Side-chain swaps in a minibinder against a DUF1836 protein

The target is a DUF1836 domain-containing protein from Oscillospiraceae.

Target sequence: MDENMRSRLAESVRSFHIPRLGEIPDVGLYLEQVTRYVNQSITGCGLSPITASMVSNYVKQKIIPGPEKKAYGAESIAYLIFVSCIKSVAAMDDIRALISIQHETYDLPTAYHYFCEEFENLIRYVFGASDHLASVGQDKSDEKELLRSALLSVTHKLYLDAYLRLLRQDAERAQKETEEAQ

Starting binder sequence: DREFVQKIFNRVFEVINEQFEEYLEKNGLTLDGLSDEEMEELYSDFDSSPDFPSFDELYDYFLRQQ

Modelled complex:
Amino acid sequence: MDENMRSRLAESVRSFHIPRLGEIPDVGLYLEQVTRYVNQSITGCGLSPITASMVSNYVKQKIIPGPEKKAYGAESIAYLIFVSCIKSVAAMDDIRALISIQHETYDLPTAYHYFCEEFENLIRYVFGASDHLASVGQDKSDEKELLRSALLSVTHKLYLDAYLRLLRQDAERAQKETEEAQ
Amino acid sequence: DREFVQKIFNRVFEVINEQFEEYLEKNGLTLDGLSDEEMEELYSDFDSSPDFPSFDELYDYFLRQQ
């Protein structure tokens, strides 16, 4: 891989940020507002956007807490962000299993904070924006190891997608320049 | 500052929700009993109204107040 490609990939995720629980609005967000907020948070690293239908289904399947008077609270949005990040590599039953393990091991504020830190660290490391992969937290647990494995799968898929997208863009640009020269 | 950008988002949603509540009151509308599809349609009607600034307009407004 040439240095231009490395630099473009690293820069694409340098400022990627997942809102922590205390950053998520607690005023209650309606369904369209929820999808906009979550998509704003997840598409910067190349994750596919979610739709209102997907959110409705996650509520029906009891993956995330449902709304109150049509408005979603901060905890529901936090779960939705997590699901939105993992959905590319995990089927619904696998996501449910991960959430069940979290419920047995850590409360939501602790688990969600760890997820946010870990995903940001892993994506920067895999994309080459950081040359160091920090450990998050001092304790080891099966949940942390399983989550790291899932997030590495997500980040490697995102890296592959980003690399191939840039190669296609470069090929299209070169073809267009050749056609214009003729 | 990322925390600063998130505070602007929170303020924008607060304003939009106040405007949505005013829209419902003025039109005699309620959210009770709506399906998710009906809720999306109702919100879309509100969001497309020329009487209220868009999310982006509010975001830019609050950003410039800094």

Every structure and every effect on binding described here comes from computation, not from experiment.

Problem: How does p.Ser44Arg, in helix 2 of the starting binder, affect predicted binding?

Solution: The predicted effect is positive, and this variant becomes the current lead. Ser44 hardly reaches target Glu32, whereas the longer, positively charged arginine rests against it and forms a salt bridge, the likely source of the gain.

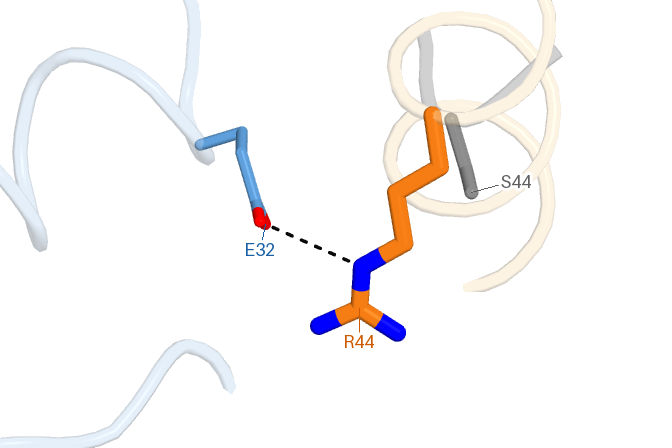
The p.Ser44Arg swap beside target Glu32, with the old side chain gray, the new one orange and target residues blue. Each close-up shows one of several predicted models, with close polar atoms joined by dashes; the text follows the consensus of the predictions, so the two can differ.

Problem: What follows from p.Glu14Phe+p.Phe20Val, both in binder helix 1?

Solution: The variant ranks far lower than the current lead and is dropped. Glu14 lay against target Val27 and Phe20 against target Tyr30, but neither replacement holds a steady contact. Binder Tyr43 also loses its hydrogen bond to target Gln33, and Arg44 its salt bridge. Neither swap can be blamed alone.

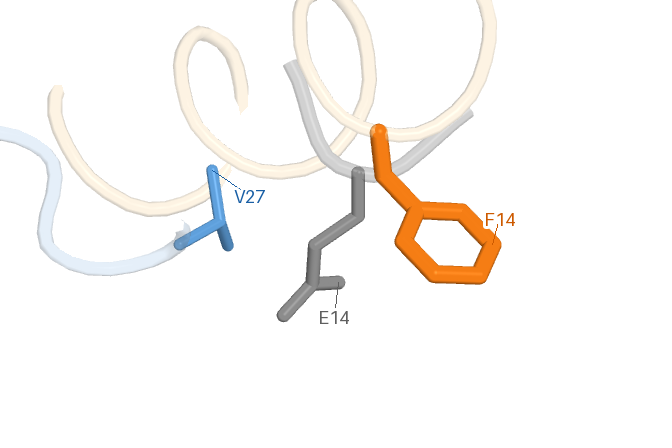
The p.Glu14Phe swap with target Val27.

Problem: How does p.Phe9Gln+p.Asp36Tyr, in helices 1 and 2 respectively, compare with the current lead?

Solution: The pair is predicted to boost binding and is carried forward. Binder position 9 trades packing against target Tyr37 for contact with Pro25 and a hydrogen bond to the Glu23 backbone. Asp36 touched target Leu31 and hydrogen-bonded to Ser56; the larger tyrosine covers target Leu31, Ala52, Val55 and Ser56 and hydrogen-bonds to Tyr72. Either swap could supply the gain.

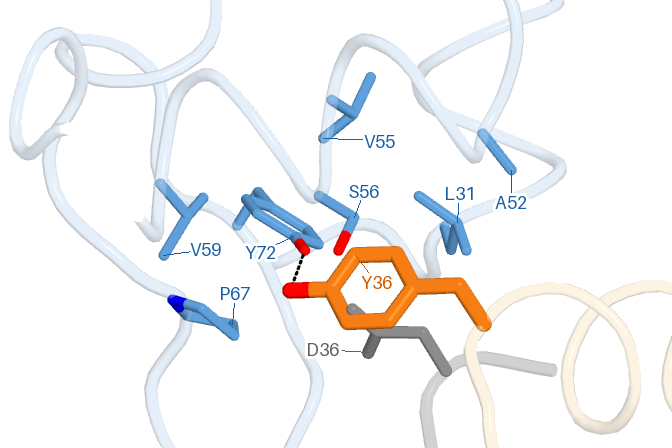
The p.Asp36Tyr swap among target Leu31, Ala52, Val55, Ser56 and Tyr72.

Problem: What is the effect of p.Asn27Arg+p.Asp32Glu, in helix 1 and the following loop?

Solution: Predicted binding is essentially unchanged, so the current lead stays. Binder position 27 has no steady target contact before or after, and either acid at position 32 only grazes target Lys70.

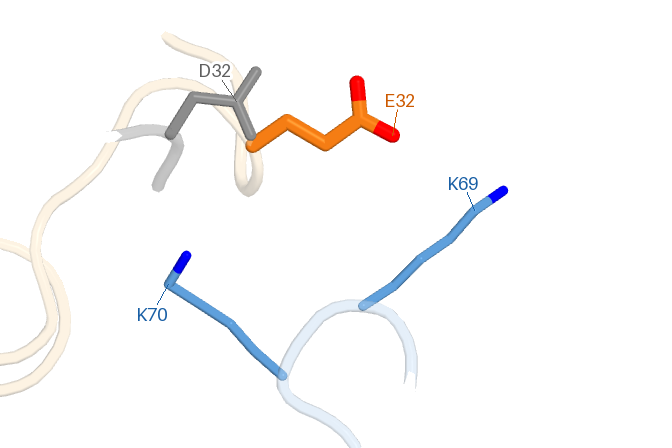
The p.Asp32Glu swap near target Lys69 and Lys70, with the old binder overlaid on the new pose.

Problem: Where does p.Arg2Glu+p.Phe13Tyr+p.Ile16Leu+p.Asp32Glu, spanning helix 1 and that loop, rank?

Solution: It ranks higher and becomes the current lead. Arg2 formed a salt bridge with target Glu23 but sat close to the like charge of target Arg20. Glutamate packs against both, and relief of the repulsion from Arg20 may help, though no swap is isolated here. Tyr13 keeps phenylalanine's contacts with target Pro25, Leu29 and Gln33, while binder positions 16 and 32 remain marginal. Elsewhere, binder Glu40 gains a hydrogen bond to target Thr35, and Arg44 loses its salt bridge.

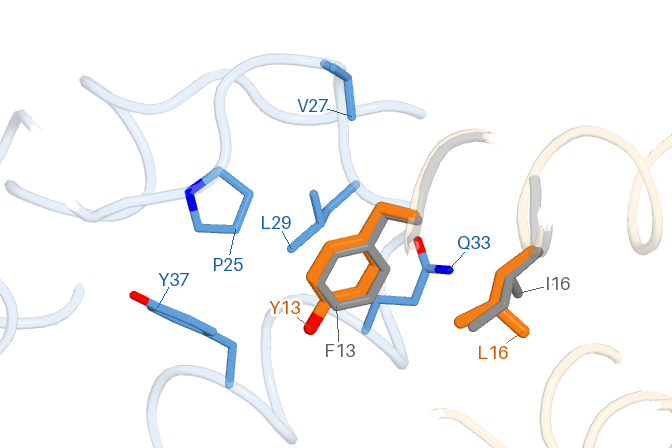
The p.Phe13Tyr+p.Ile16Leu swaps near target Pro25, Leu29 and Gln33.

Problem: What happens with p.Gln6Asn+p.Asn10Met+p.Tyr13Gln+p.Glu32Val, in the same helix and loop?

Solution: The predicted effect is strongly negative, and the variant is discarded. In the current lead, Gln6 and Asn10 hydrogen-bond to target Asp26 and nearby backbone, and Tyr13 lies across target Pro25, Leu29 and Gln33. Shortening one amide, replacing another with a nonpolar chain and removing the ring could undo this fit, but the variant cannot be placed reliably, so its contacts are unknown.

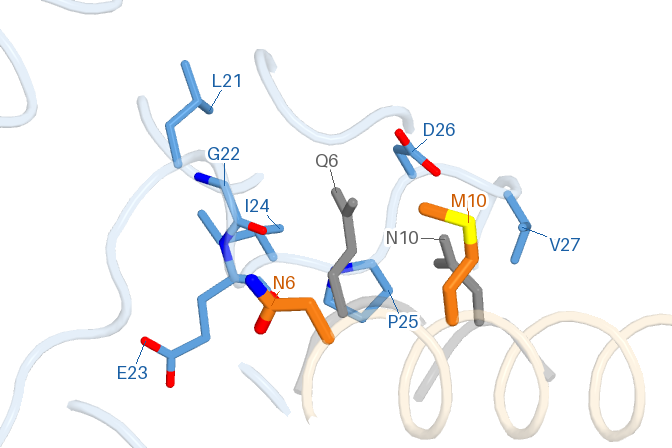
The p.Gln6Asn+p.Asn10Met swaps along target Leu21 to Val27, with the variant overlaid on the earlier pose.

Problem: How does p.Phe4Leu+p.Gln6Arg, in helix 1, fare?

Solution: It ranks about level with the current lead and is not kept. Position 4 makes no lasting target contact either way. Arg6 replaces glutamine's hydrogen bonds to target Asp26 and the Ile24 backbone with a salt bridge to Asp26 and a bond to the Gly22 backbone, apparently an even trade.

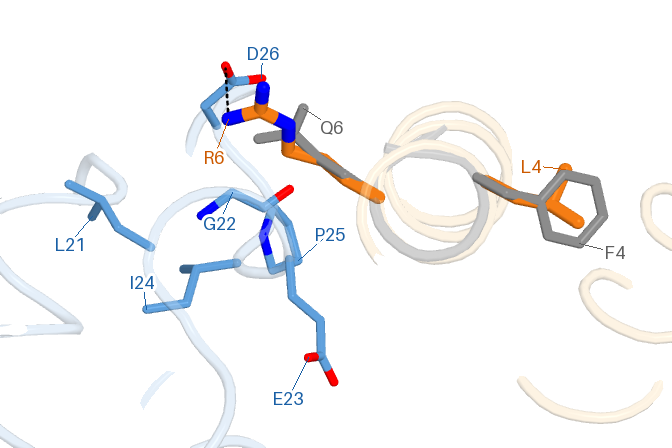
The p.Phe4Leu+p.Gln6Arg swaps with target Leu21 to Asp26.

Problem: What does p.Gln9Lys, in helix 1, do on its own?

Solution: This swap is predicted to diminish binding, so Gln9 stays. Lysine keeps neither the hydrogen bond to the target's Glu23 backbone nor the contact with Pro25, and binder Gln6 loses its bond to target Asp26. A neutral amide seems to suit this site better than a long, charged chain.

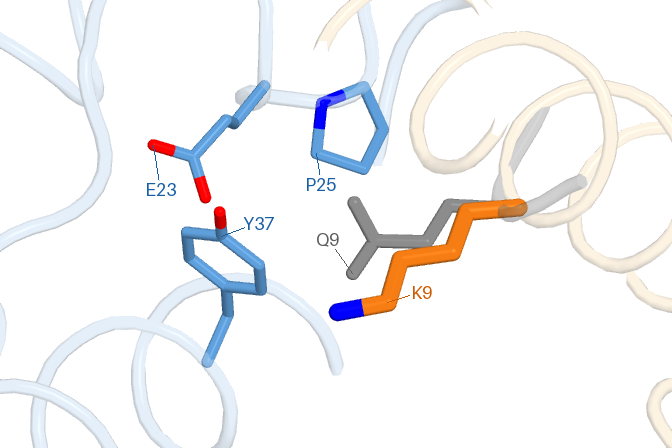
The p.Gln9Lys swap with target Glu23, Pro25 and Tyr37.

Problem: What is predicted for p.Asn10Tyr+p.Leu16Gln+p.Glu32Gln+p.Tyr43Asn, spread from helix 1 to helix 2?

Solution: The variant ranks far lower and is set aside. No trustworthy model of its complex emerges. Binder positions 16 and 32 were peripheral, so suspicion falls on the loss of Asn10, which bonded to target Asp26, and Tyr43, which bonded to target Gln33. Their shares cannot be separated.

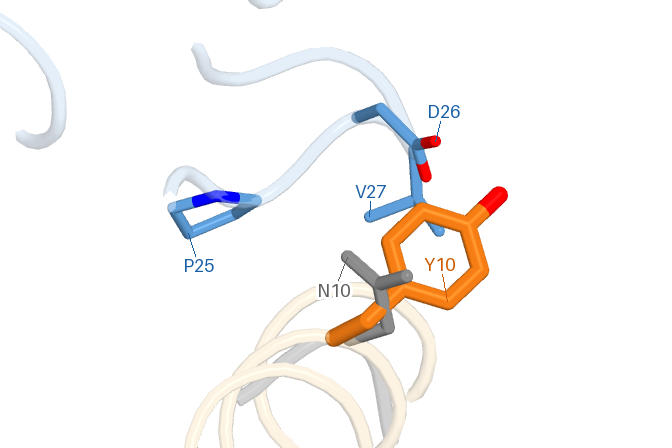
The p.Asn10Tyr swap near target Pro25, Asp26 and Val27, with the variant overlaid on the earlier pose.

Problem: How does predicted binding respond to p.Glu3Asp+p.Glu14Gln, in helix 1?

Solution: The predicted effect is neutral, and the current lead stands. Position 3 only brushes target Gly22 with either acid. Gln14 rests on target Val27 as glutamate did, suggesting that this contact needs no charge.

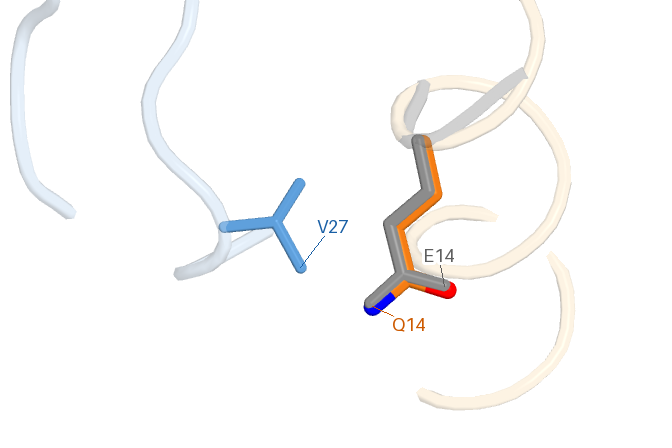
The p.Glu14Gln swap beside target Val27.

Problem: Where does p.Glu2Lys+p.Asn17Leu, also in helix 1, rank?

Solution: It ranks far lower and is not adopted. Asn17 hydrogen-bonded to target Gln33 and the Gly28 backbone, which a leucine side chain cannot do, and Lys2 may return positive charge to the vicinity of target Arg20. Both explanations are tentative, because the variant's placement is uncertain.

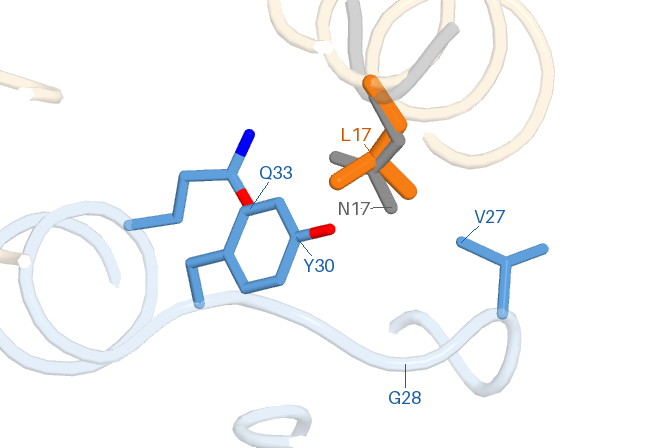
The p.Asn17Leu swap with target Val27, Gly28, Tyr30 and Gln33.

Problem: What comes of p.Glu37Gln+p.Tyr43Phe, in helix 2?

Solution: The predicted effect is negative, leaving the current lead in place. Phe43 still lies against target Glu32 and Gln33 and adds Tyr30, but lacks the hydroxyl that bonded to Gln33. Position 37 loses its faint contact with target Ala52 and Ser53, and binder Tyr36 lets go of target Val55 and Tyr72. The missing hydroxyl is a plausible cause, though it is not tested alone.

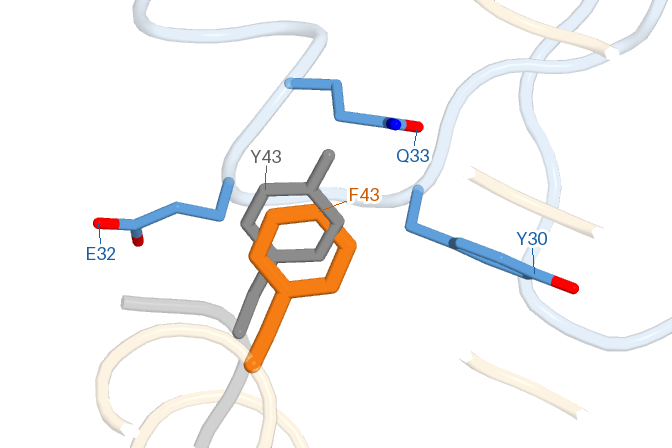
The p.Tyr43Phe swap with target Tyr30, Glu32 and Gln33.

Problem: How does p.Asn17Leu+p.Glu40Ser, in helices 1 and 2, compare?

Solution: The pair is predicted to diminish binding sharply and is dropped. Leu17 still touches target Tyr30 but forfeits the bonds to Gly28 and Gln33. Ser40 hydrogen-bonds to target Glu32, giving up glutamate's packing and its bond to target Thr35. Both variants containing Leu17 fall steeply, which points toward Asn17 without isolating it.

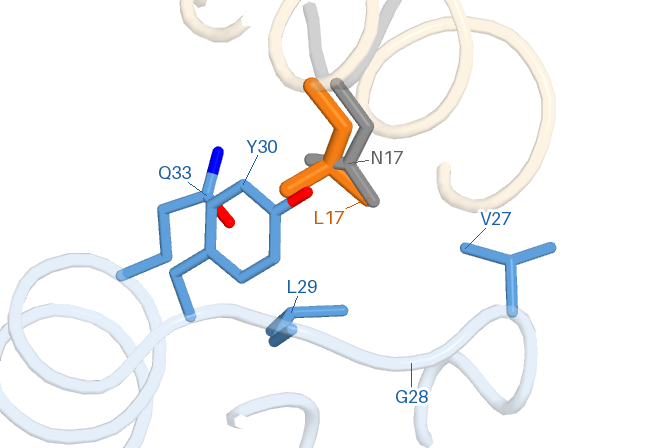
The p.Asn17Leu swap beside target Val27 to Tyr30 and Gln33.

Problem: What is the effect of p.Asp1Ser+p.Tyr36Asp+p.Glu40Val+p.Ser49Ala, in helix 2 and loop regions?

Solution: The rank hardly moves, and the current lead is retained. Positions 1 and 49 have no steady target partner. Asp36 loses target Ala52, Val55 and Tyr72 but hydrogen-bonds to Ser56, while Val40 touches only target Leu31. Gains elsewhere may compensate: the binder's Leu34 backbone bonds to target Lys70, Met39 meets target Tyr30, and Arg44 regains its salt bridge.

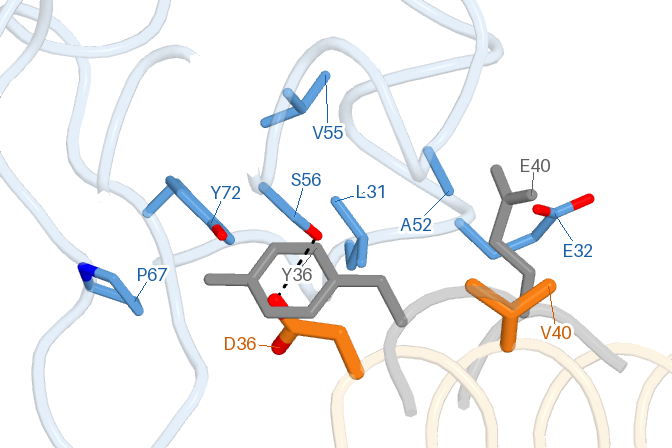
The p.Tyr36Asp+p.Glu40Val swaps near target Leu31, Glu32, Ala52, Ser56 and Tyr72.

Problem: What does p.Tyr43Arg, in helix 2, do alone?

Solution: Its predicted effect is strongly negative, so Tyr43 stays. Arginine still lies against target Glu32 and Gln33, but loses the hydrogen bond to Gln33 and gains no salt bridge. Binder Tyr36 again parts from target Val55 and Tyr72. Together with the phenylalanine and asparagine variants, this suggests that both ring and hydroxyl matter.

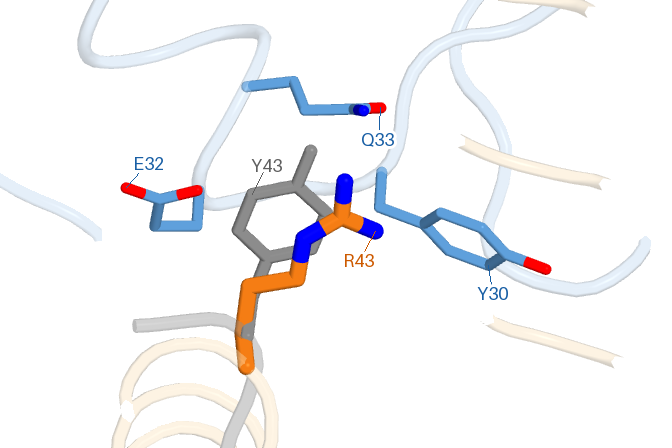
The p.Tyr43Arg swap with target Tyr30, Glu32 and Gln33.

Problem: How does p.Val5Ile+p.Gln6Arg+p.Tyr36Asp+p.Glu40Val, across helices 1 and 2, fare?

Solution: Predicted binding stays about the same, and the swaps are not kept. Ile5 touches target Glu23 as valine did, and Arg6 again pairs with target Asp26. Asp36 and Val40 pack only against target Leu31, with Asp36 bonding to target Ser56, while the possibly compensating contacts of binder Leu34, Met39 and Arg44 reappear.

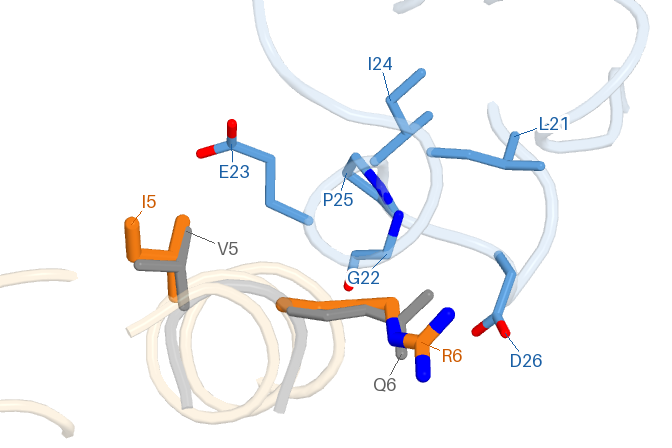
The p.Val5Ile+p.Gln6Arg swaps along target Leu21 to Asp26.

Problem: What is predicted for p.Tyr36Phe, in helix 2?

Solution: The variant ranks about even with the current lead, which stays. Phenylalanine covers target Leu31, Ala52, Val55 and Ser56 just as tyrosine did, so the lost hydrogen bond to target Tyr72 appears dispensable.

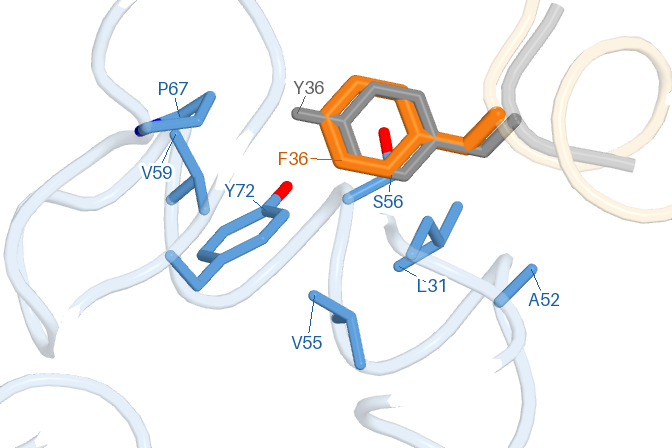
The p.Tyr36Phe swap among target Leu31, Ala52, Val55, Ser56 and Tyr72.

The best design overall carries p.Arg2Glu+p.Phe9Gln+p.Phe13Tyr+p.Ile16Leu+p.Asp32Glu+p.Asp36Tyr+p.Ser44Arg. It ranks far higher than the starting binder, and its interface is predicted with confidence.

Final binder sequence: DEEFVQKIQNRVYEVLNEQFEEYLEKNGLTLEGLSYEEMEELYRDFDSSPDFPSFDELYDYFLRQQ

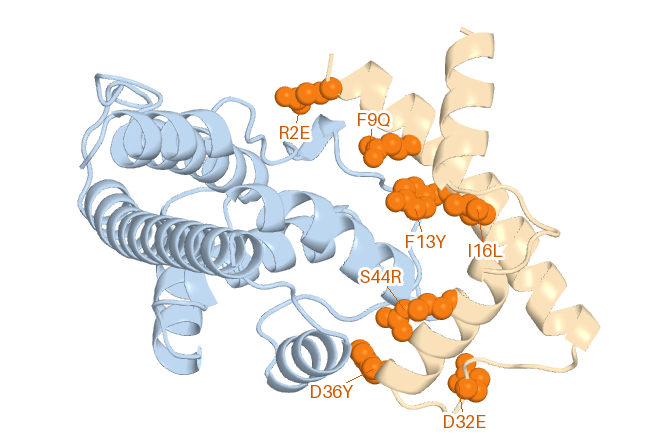
The whole final complex, with the target pale blue, the binder pale orange and side chains that differ from the start as orange spheres.

The predictions favor a binder whose helix 1 lines target residues 23 to 33 with hydrogen-bonding side chains: Gln9 for the target's Glu23 backbone, Asn10 and glutamine or arginine at position 6 for target Asp26, and Asn17 for target Gly28 and Gln33. Aromatic rings at binder positions 13 and 20 and the absence of positive charge at position 2 also appear favorable. Of these, only position 9 is tested alone.

On helix 2, the predictions favor Tyr43 against target Gln33 and Arg44 beside target Glu32. Binder position 36 is more tolerant, accepting tyrosine, phenylalanine or, alongside Val40, aspartate. The swaps to avoid are lysine at position 9, replacement of Tyr43 and, on evidence from combined swaps, hydrophobic or aromatic replacements for Asn10 and Asn17, or phenylalanine at 14 together with valine at 20.